Substitutions in an antibody against a MafI family immunity protein

The target is a MafI family immunity protein from Actinomycetes, or possibly one domain of it.

Target sequence: MEPDYFMWVAAELRELASRLRGRLSDSAERLVEEYVSVNELGLALESLVDALAEAEQPVSADERATMLALANPMGLQDEVTRALAFCPLP

Starting antibody Fv, with heavy (HC) and light (LC) chains each numbered sequentially: VH: QVQLVESGGGVVQPGRSLRLSCAASGFTFSSSFMHWVRQTTGKGLEWVAIISSDGDDTYYADSVKGRLTISRDNSKNTLYLQMNSLRVEDTALYYCARTPLLLTPSRDEKAIWGQGTMVTVSS VL: DIQMTQSPSTLSASVGDRVTITCRASQSVYELLAWYQQKPGKAPNLLIYKASTLESGVPSRFSGSGSGTEFTLTISSLQPDDFATYYCQQFFSSFTFGQGTRVEIK

Computed backbone of the complex, before any changes:
Amino acid sequence: MEPDYFMWVAAELRELASRLRGRLSDSAERLVEEYVSVNELGLALESLVDALAEAEQPVSADERATMLALANPMGLQDEVTRALAFCPLP
Amino acid sequence: QVQLVESGGGVVQPGRSLRLSCAASGFTFSSSFMHWVRQTTGKGLEWVAIISSDGDDTYYADSVKGRLTISRDNSKNTLYLQMNSLRVEDTALYYCARTPLLLTPSRDEKAIWGQGTMVTVSS
Amino acid sequence: DIQMTQSPSTLSASVGDRVTITCRASQSVYELLAWYQQKPGKAPNLLIYKASTLESGVPSRFSGSGSGTEFTLTISSLQPDDFATYYCQQFFSSFTFGQGTRVEIK
């Protein structure tokens, strides 16, 4: 299958979720993975950042840059920015 | 300073191999999708390959599939292009590039291109 | 692969002219299109991404419009620094470039 832009966005979201695996509850990890598997990439990203914010998990500058880059094609820049305000730097 | 520097180009005979490198600095290489793009006077810019930030996903232009392989080493901030079974039509200036559309924050990140490394395939 | 066709291939213009370059995709690429400027001996320089978003530091005389299969790059008043070759690139699939448009001094 020839990859398109959304398949590349999904690949980056999976990589990000993998790097964050230990910072999410098991149920949050499953929900994010389920959304990615059905190509609901906006819901996956929102669920991911909301879980991090609720748990006040540390998020590095590089991880924030990745989350904001992923938010742009989904129109979620404001939502991600607001969630990340609850996350400390490591 | 944000920078990409290609190296490894040269003159080779058809059927031979060459490995290009691209050294990255000044930005978070491990969070960036990377591309190889080549340029000739006759065909202009031609996209060659893309690699995801962790290196697990790659895709190639039809003209190079099976002969060229993109890879990366994030611990060394380096992108590679292994070029096998080279043909005369692979003669080009090869650029590495980061694109802003997949991993760029909305405000401060730019597309980054190197200055290119020349590959000449001739007998 | 998605074919990208630019027109014109070459354009002669004078300083102060309004210049329009078009790019046509063989299928919809949504708004996933970029415009680049390239001067001899230099790497391409991004002008516009997502069809109409100006890259930081790019002069406001440059603008982009379009979606789907039809896109335009406009230079409202051509300056001496704008004599260059311009490329479109789609980012939807296979990342193909147009063949380029060379803007020359008349």

Every structure and binding effect here is inferred by computation, not observed.

1. When we model HC F33P/Y59L/T104Y with LC S93A, the complex is destabilized. In the starting design, HC Phe33 and Tyr59 both rest against target Trp8, and LC Ser93 hydrogen-bonds to target Glu2 and the Pro3 backbone. The variant has no reliable pose. Losing two aromatic rings beside Trp8 may be costly, but we cannot single out a substitution.

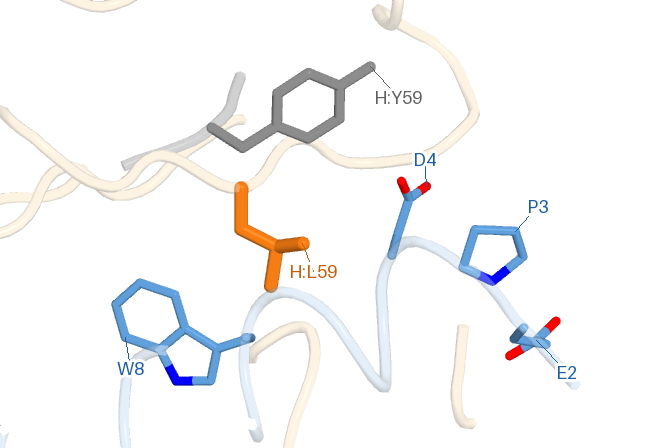
HC Y59L beside target Glu2, Pro3, Asp4 and Trp8, with the old side chain gray, the new one orange and the target blue. Throughout, dashed lines are the polar contacts of just the one model drawn; some don't hold up in repeat predictions, and the text doesn't count them.

2. Next is HC Y59W alone, and its predicted binding is weaker than that of the current lead, still the starting design. Tyr59 lies against target Glu2, Pro3 and Trp8. Tryptophan offers a broader ring, but the model cannot place this variant with confidence, so the contacts give us no explanation.

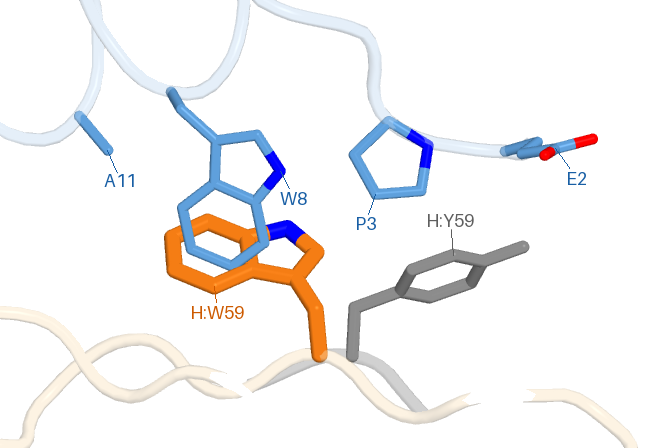
HC Y59W, overlaid on the earlier pose, with target Glu2, Pro3, Trp8 and Ala11.

3. The LC S93K variant is predicted to bind more avidly than the current lead, and replaces it. Serine's hydrogen bonds are gone, and lysine lies along target Glu2 and Asp4. A positive charge plausibly suits this acidic stretch, although no salt bridge appears. Nearby, target Tyr5 trades contact with HC Leu102 for contact with LC Phe91.

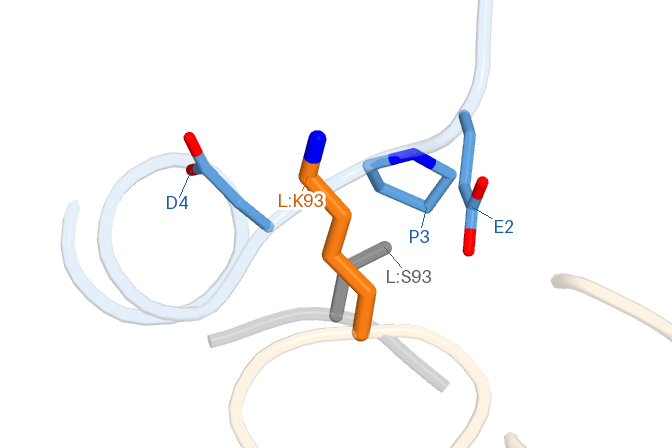
LC S93K with target Glu2, Pro3 and Asp4.

4. With HC F33L/T99D/T104A, the modeled complex is greatly stabilized, and we carry all three forward. Leu33 keeps phenylalanine's contacts with target Trp8 and Glu12, while position 104 shifts from target Ala69 to Ala65. Thr99 had no consistent partner, but Asp99 touches and hydrogen-bonds to target Tyr5. A carboxylate is a good acceptor for a tyrosine hydroxyl, which makes this an attractive explanation, though the three changes arrive together.

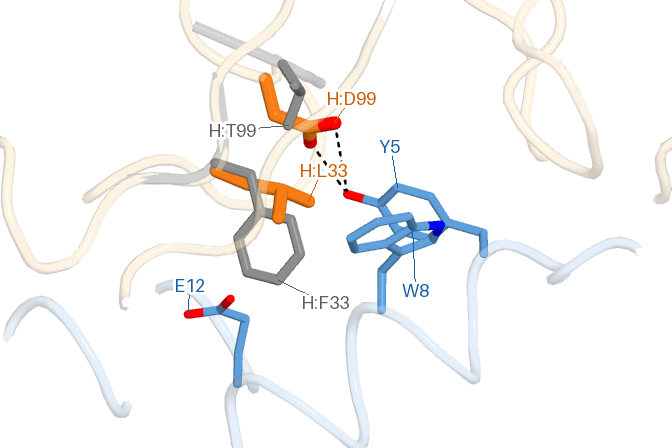
HC F33L/T99D, with the old binder overlaid on the new pose, near target Tyr5, Trp8 and Glu12.

5. For LC L32F, predicted binding is far weaker than that of the current lead. Leu32 sits against target Phe6, and with phenylalanine there is no dependable pose. Pairing two aromatic rings sounds appealing, but this spot may lack room for the larger, more rigid side chain.

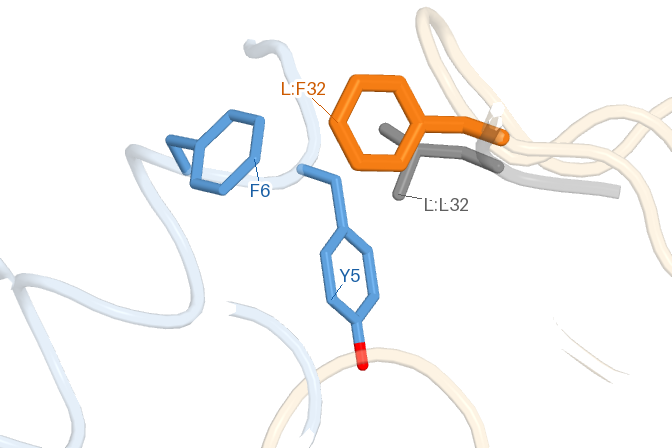
LC L32F, overlaid on the earlier pose, with target Tyr5 and Phe6.

6. The HC S52G/Y59F/L102W/A104K design is expected to bind far less avidly than the current lead. Ser52 and Tyr59 both border target Trp8, Leu102 nestles against target Tyr5, Leu70 and Pro73, and Ala104 meets target Ala65. Large side chains at 102 and 104 could crowd this helical surface, but with four changes and no settled pose, that remains a guess.

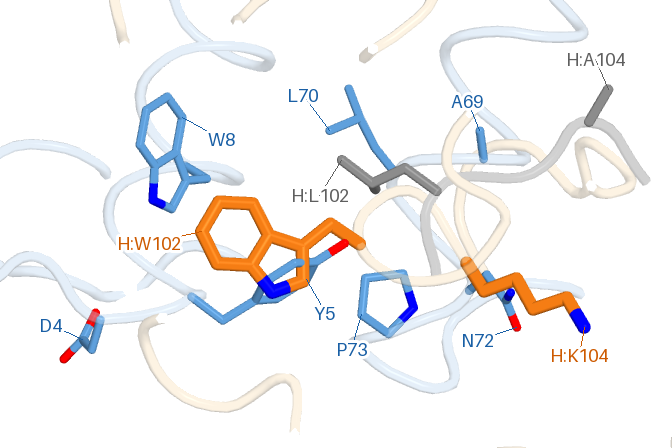
HC L102W/A104K, overlaid on the earlier pose, with target residues including Tyr5, Ala69, Leu70 and Pro73.

7. Modeling HC A104T with LC K93S, which restores two starting residues, destabilizes the complex. Thr104 makes backbone hydrogen bonds to target Ala69 and Asn72, while HC Leu101 loses its own bond to Asn72. Ser93 regains a hydrogen bond to target Glu2 but gives up the positive charge. That fits the preference for lysine in design 3, though threonine may contribute.

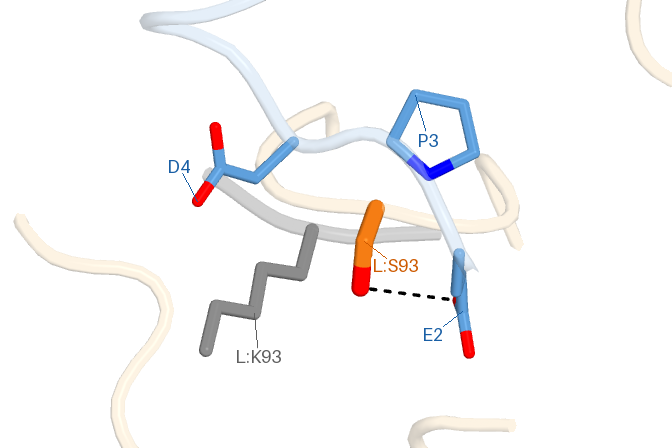
LC K93S with target Glu2, Pro3 and Asp4.

8. Now take HC T28M/D54L, whose predicted binding is on par with the current lead, so we keep neither. Met28 replaces a hydrogen bond to target Asp62 with simple contact. Leu54 touches target Glu15 and removes an acid that sat close to another acid. A loss and a gain may cancel, or both positions may matter little.

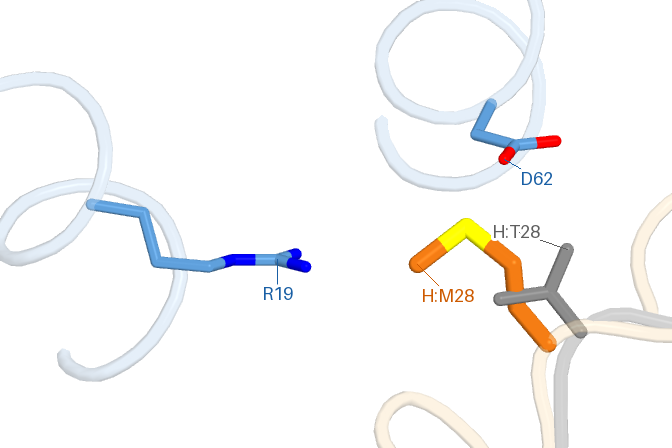
HC T28M with target Arg19 and Asp62.

9. HC D57E/D99T with LC K93S is expected to bind far less avidly than the current lead. The antibody adopts a different pose, with position 57 moving from target Trp8 to Met7 and position 93 losing target Asp4. Thr99 only grazes target Trp8, and its bond to Tyr5 is gone. We may have removed an anchor, although any of the substitutions could drive the shift.

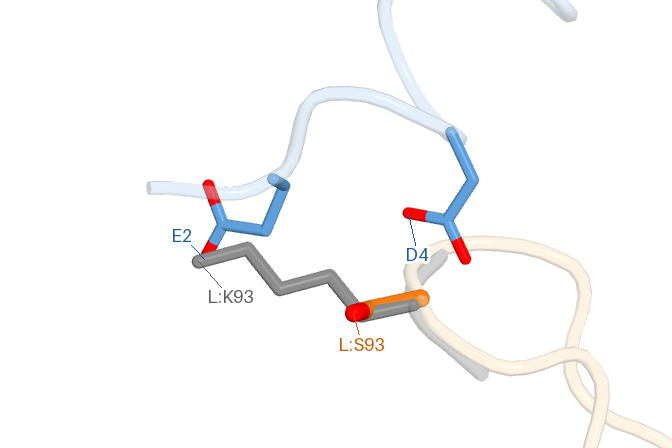
LC K93S, with the old binder overlaid on the new pose, near target Glu2 and Asp4.

10. When HC S31Y/D57N/D99F/P105V is modeled, the complex is severely destabilized and no trustworthy pose emerges. Ser31 and Pro105 were only at the fringe of the interface, while Asp57 touched target Trp8. Phenylalanine at 99 cannot reproduce aspartate's hydrogen bond to target Tyr5, so suspicion again falls there, without proof.

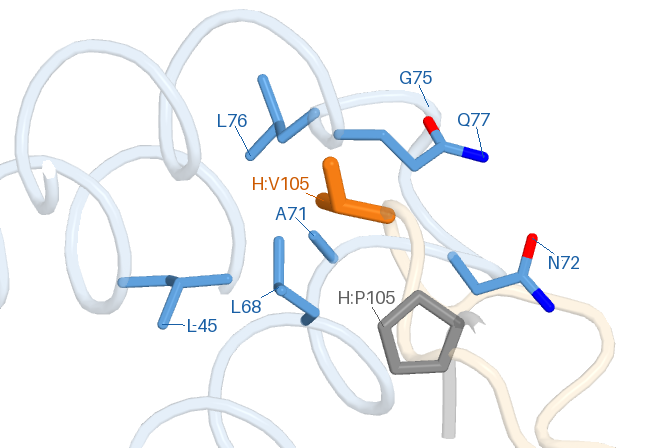
HC P105V, overlaid on the earlier pose, with target residues including Leu68, Ala71 and Asn72.

11. We turn to HC L101V with LC F92W, where predicted binding is stronger than that of the current lead, and both are carried forward. Val101 keeps its contact with target Tyr5 and its backbone bond to Asn72, and adds Pro73. Trp92 keeps its contact with target Asp4 and its backbone bond to Tyr5, and reaches Phe6, as LC Leu32 moves from Phe6 to Tyr5. Each seems to extend the nonpolar contact while preserving a hydrogen bond, and we cannot divide the credit.

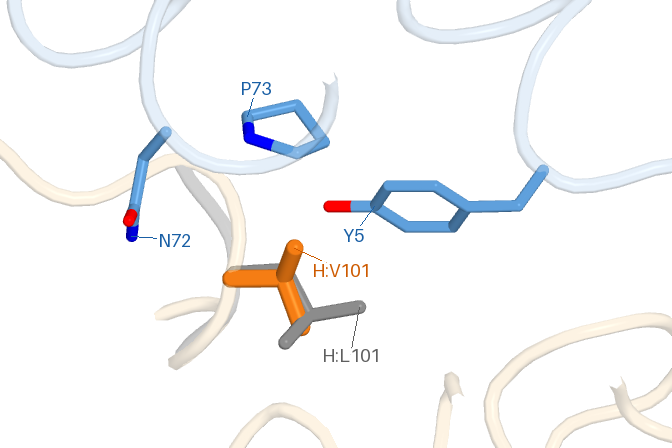
HC L101V with target Tyr5, Asn72 and Pro73.

12. HC L33F/L102M with LC Y49R is predicted to bind less avidly than the current lead. Phe33 adds contact with target Glu12, Met102 exchanges target Leu70 for Ala69, and Arg49, like the tyrosine, only brushes target Asn72. The cost may lie elsewhere: HC Ser53 loses a backbone hydrogen bond to Glu12, and HC Val101 and LC Lys50 lose bonds to Asn72.

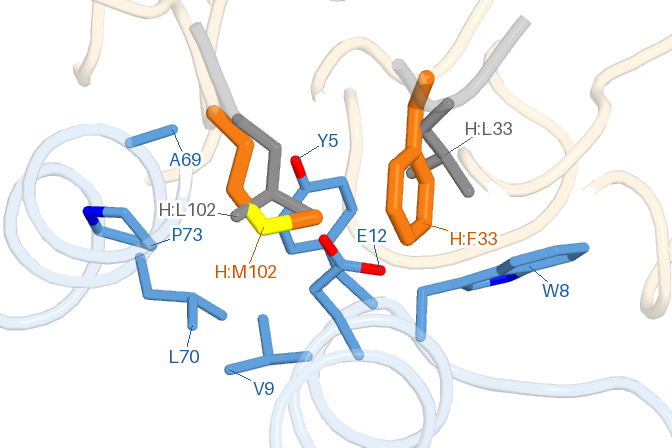
HC L33F/L102M with target residues including Tyr5, Trp8, Glu12 and Leu70.

13. With HC Y59W/A104T, the modeled complex is destabilized. Trp59 keeps tyrosine's partners and adds target Met1. Thr104 only skims target Ala65 and Ala69, where alanine sat against Ala65, and HC Ser31 loses a hydrogen bond to target Thr66. A looser fit along that helix may outweigh the extra contact.

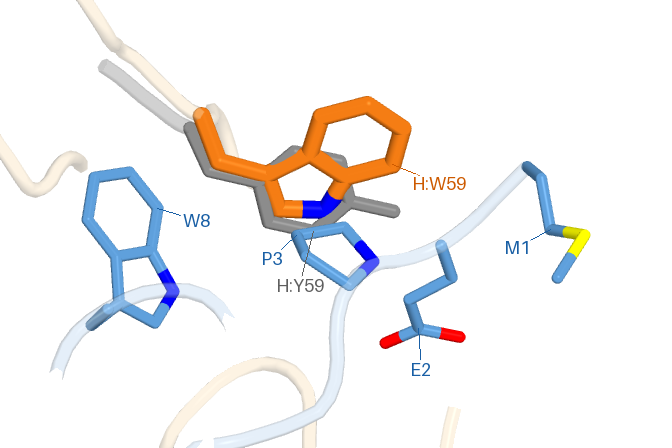
HC Y59W with target Met1, Glu2, Pro3 and Trp8.

14. For HC D99A alone, predicted binding is far weaker than that of the current lead, and the pose becomes uncertain. Alanine removes the carboxylate that hydrogen-bonds to target Tyr5. This isolates position 99 and supports our reading of designs 4, 9 and 10: aspartate appears to anchor the interface.

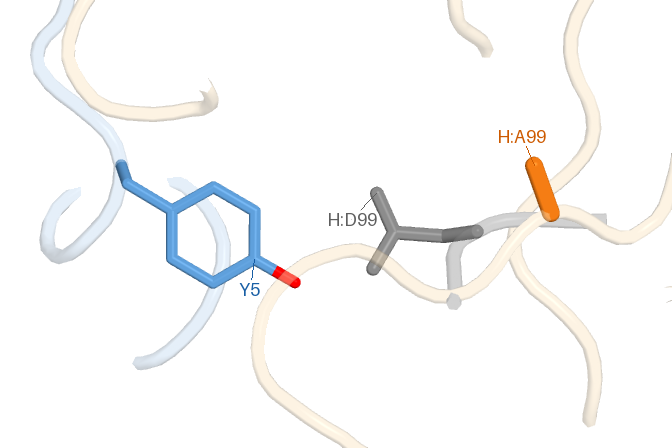
HC D99A, overlaid on the earlier pose, with target Tyr5.

15. HC Y59W/L102I/L103Y/A104T is predicted to bind more avidly than the current lead, and takes its place. Trp59 keeps tyrosine's contacts. Ile102 holds on to target Tyr5, Val9 and Leu70, exchanging Pro73 for Glu12 and Ala69. Leu103 made little contact, but Tyr103 forms backbone hydrogen bonds to target Ala69 and Asn72, and Thr104 now lies against target Ala65, Leu68 and Ala69. HC Ser30 also gains a backbone bond to target Arg19. Since design 13 had Y59W/A104T on the same lead, the difference comes from adding L102I/L103Y, perhaps because the pair seats the loop better against the helix.

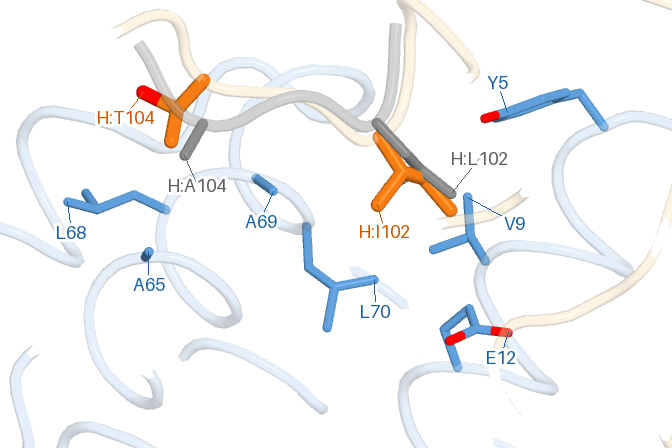
HC L102I/A104T with target residues including Tyr5, Val9, Ala65, Leu68 and Ala69.

Design 15 is the best overall, with a confidently modeled interface and predicted binding far stronger than at the start. It carries HC F33L/Y59W/T99D/L101V/L102I/L103Y and LC F92W/S93K, with HC position 104 back at threonine.

Final sequence: VH: QVQLVESGGGVVQPGRSLRLSCAASGFTFSSSLMHWVRQTTGKGLEWVAIISSDGDDTWYADSVKGRLTISRDNSKNTLYLQMNSLRVEDTALYYCARDPVIYTPSRDEKAIWGQGTMVTVSS VL: DIQMTQSPSTLSASVGDRVTITCRASQSVYELLAWYQQKPGKAPNLLIYKASTLESGVPSRFSGSGSGTEFTLTISSLQPDDFATYYCQQFWKSFTFGQGTRVEIK

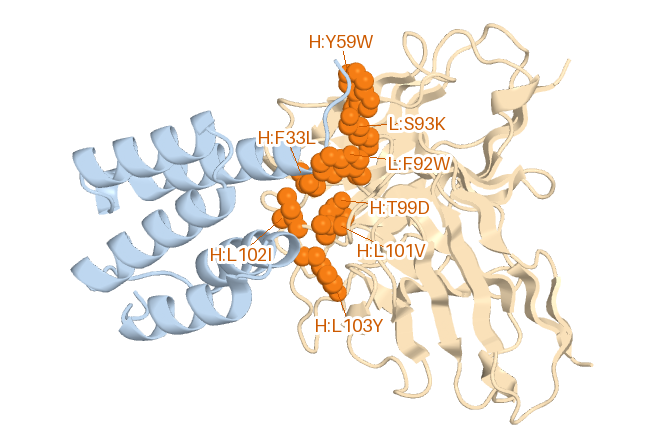
The whole final complex, with the target pale blue, the binder pale orange and side chains that differ from the start as orange spheres.

So what does this target want? Above all, the predictions favor a binder that surrounds target Tyr5, with aspartate at HC 99 for a hydrogen bond and branched nonpolar residues at HC 101 and 102. On the light chain, they favor lysine at 93 beside target Glu2 and Asp4, and leucine at 32. Tryptophan at LC 92 reaches target Phe6, though it is tested only alongside HC Val101.

Target Trp8 is covered by HC Leu33, Ile50, Ser52, Asp57 and an aromatic residue at 59. Along the target helix from Ala65 to Pro73, the favored design combines close contact from HC 101 to 104 with backbone hydrogen bonds to Ala69 and Asn72.

The predictions argue against removing HC Asp99, putting phenylalanine at LC 32, or introducing HC Trp59 alone or with only Thr104. That last pair appears in an improved design only together with Ile102 and Tyr103, so judge the residues of this loop as a group.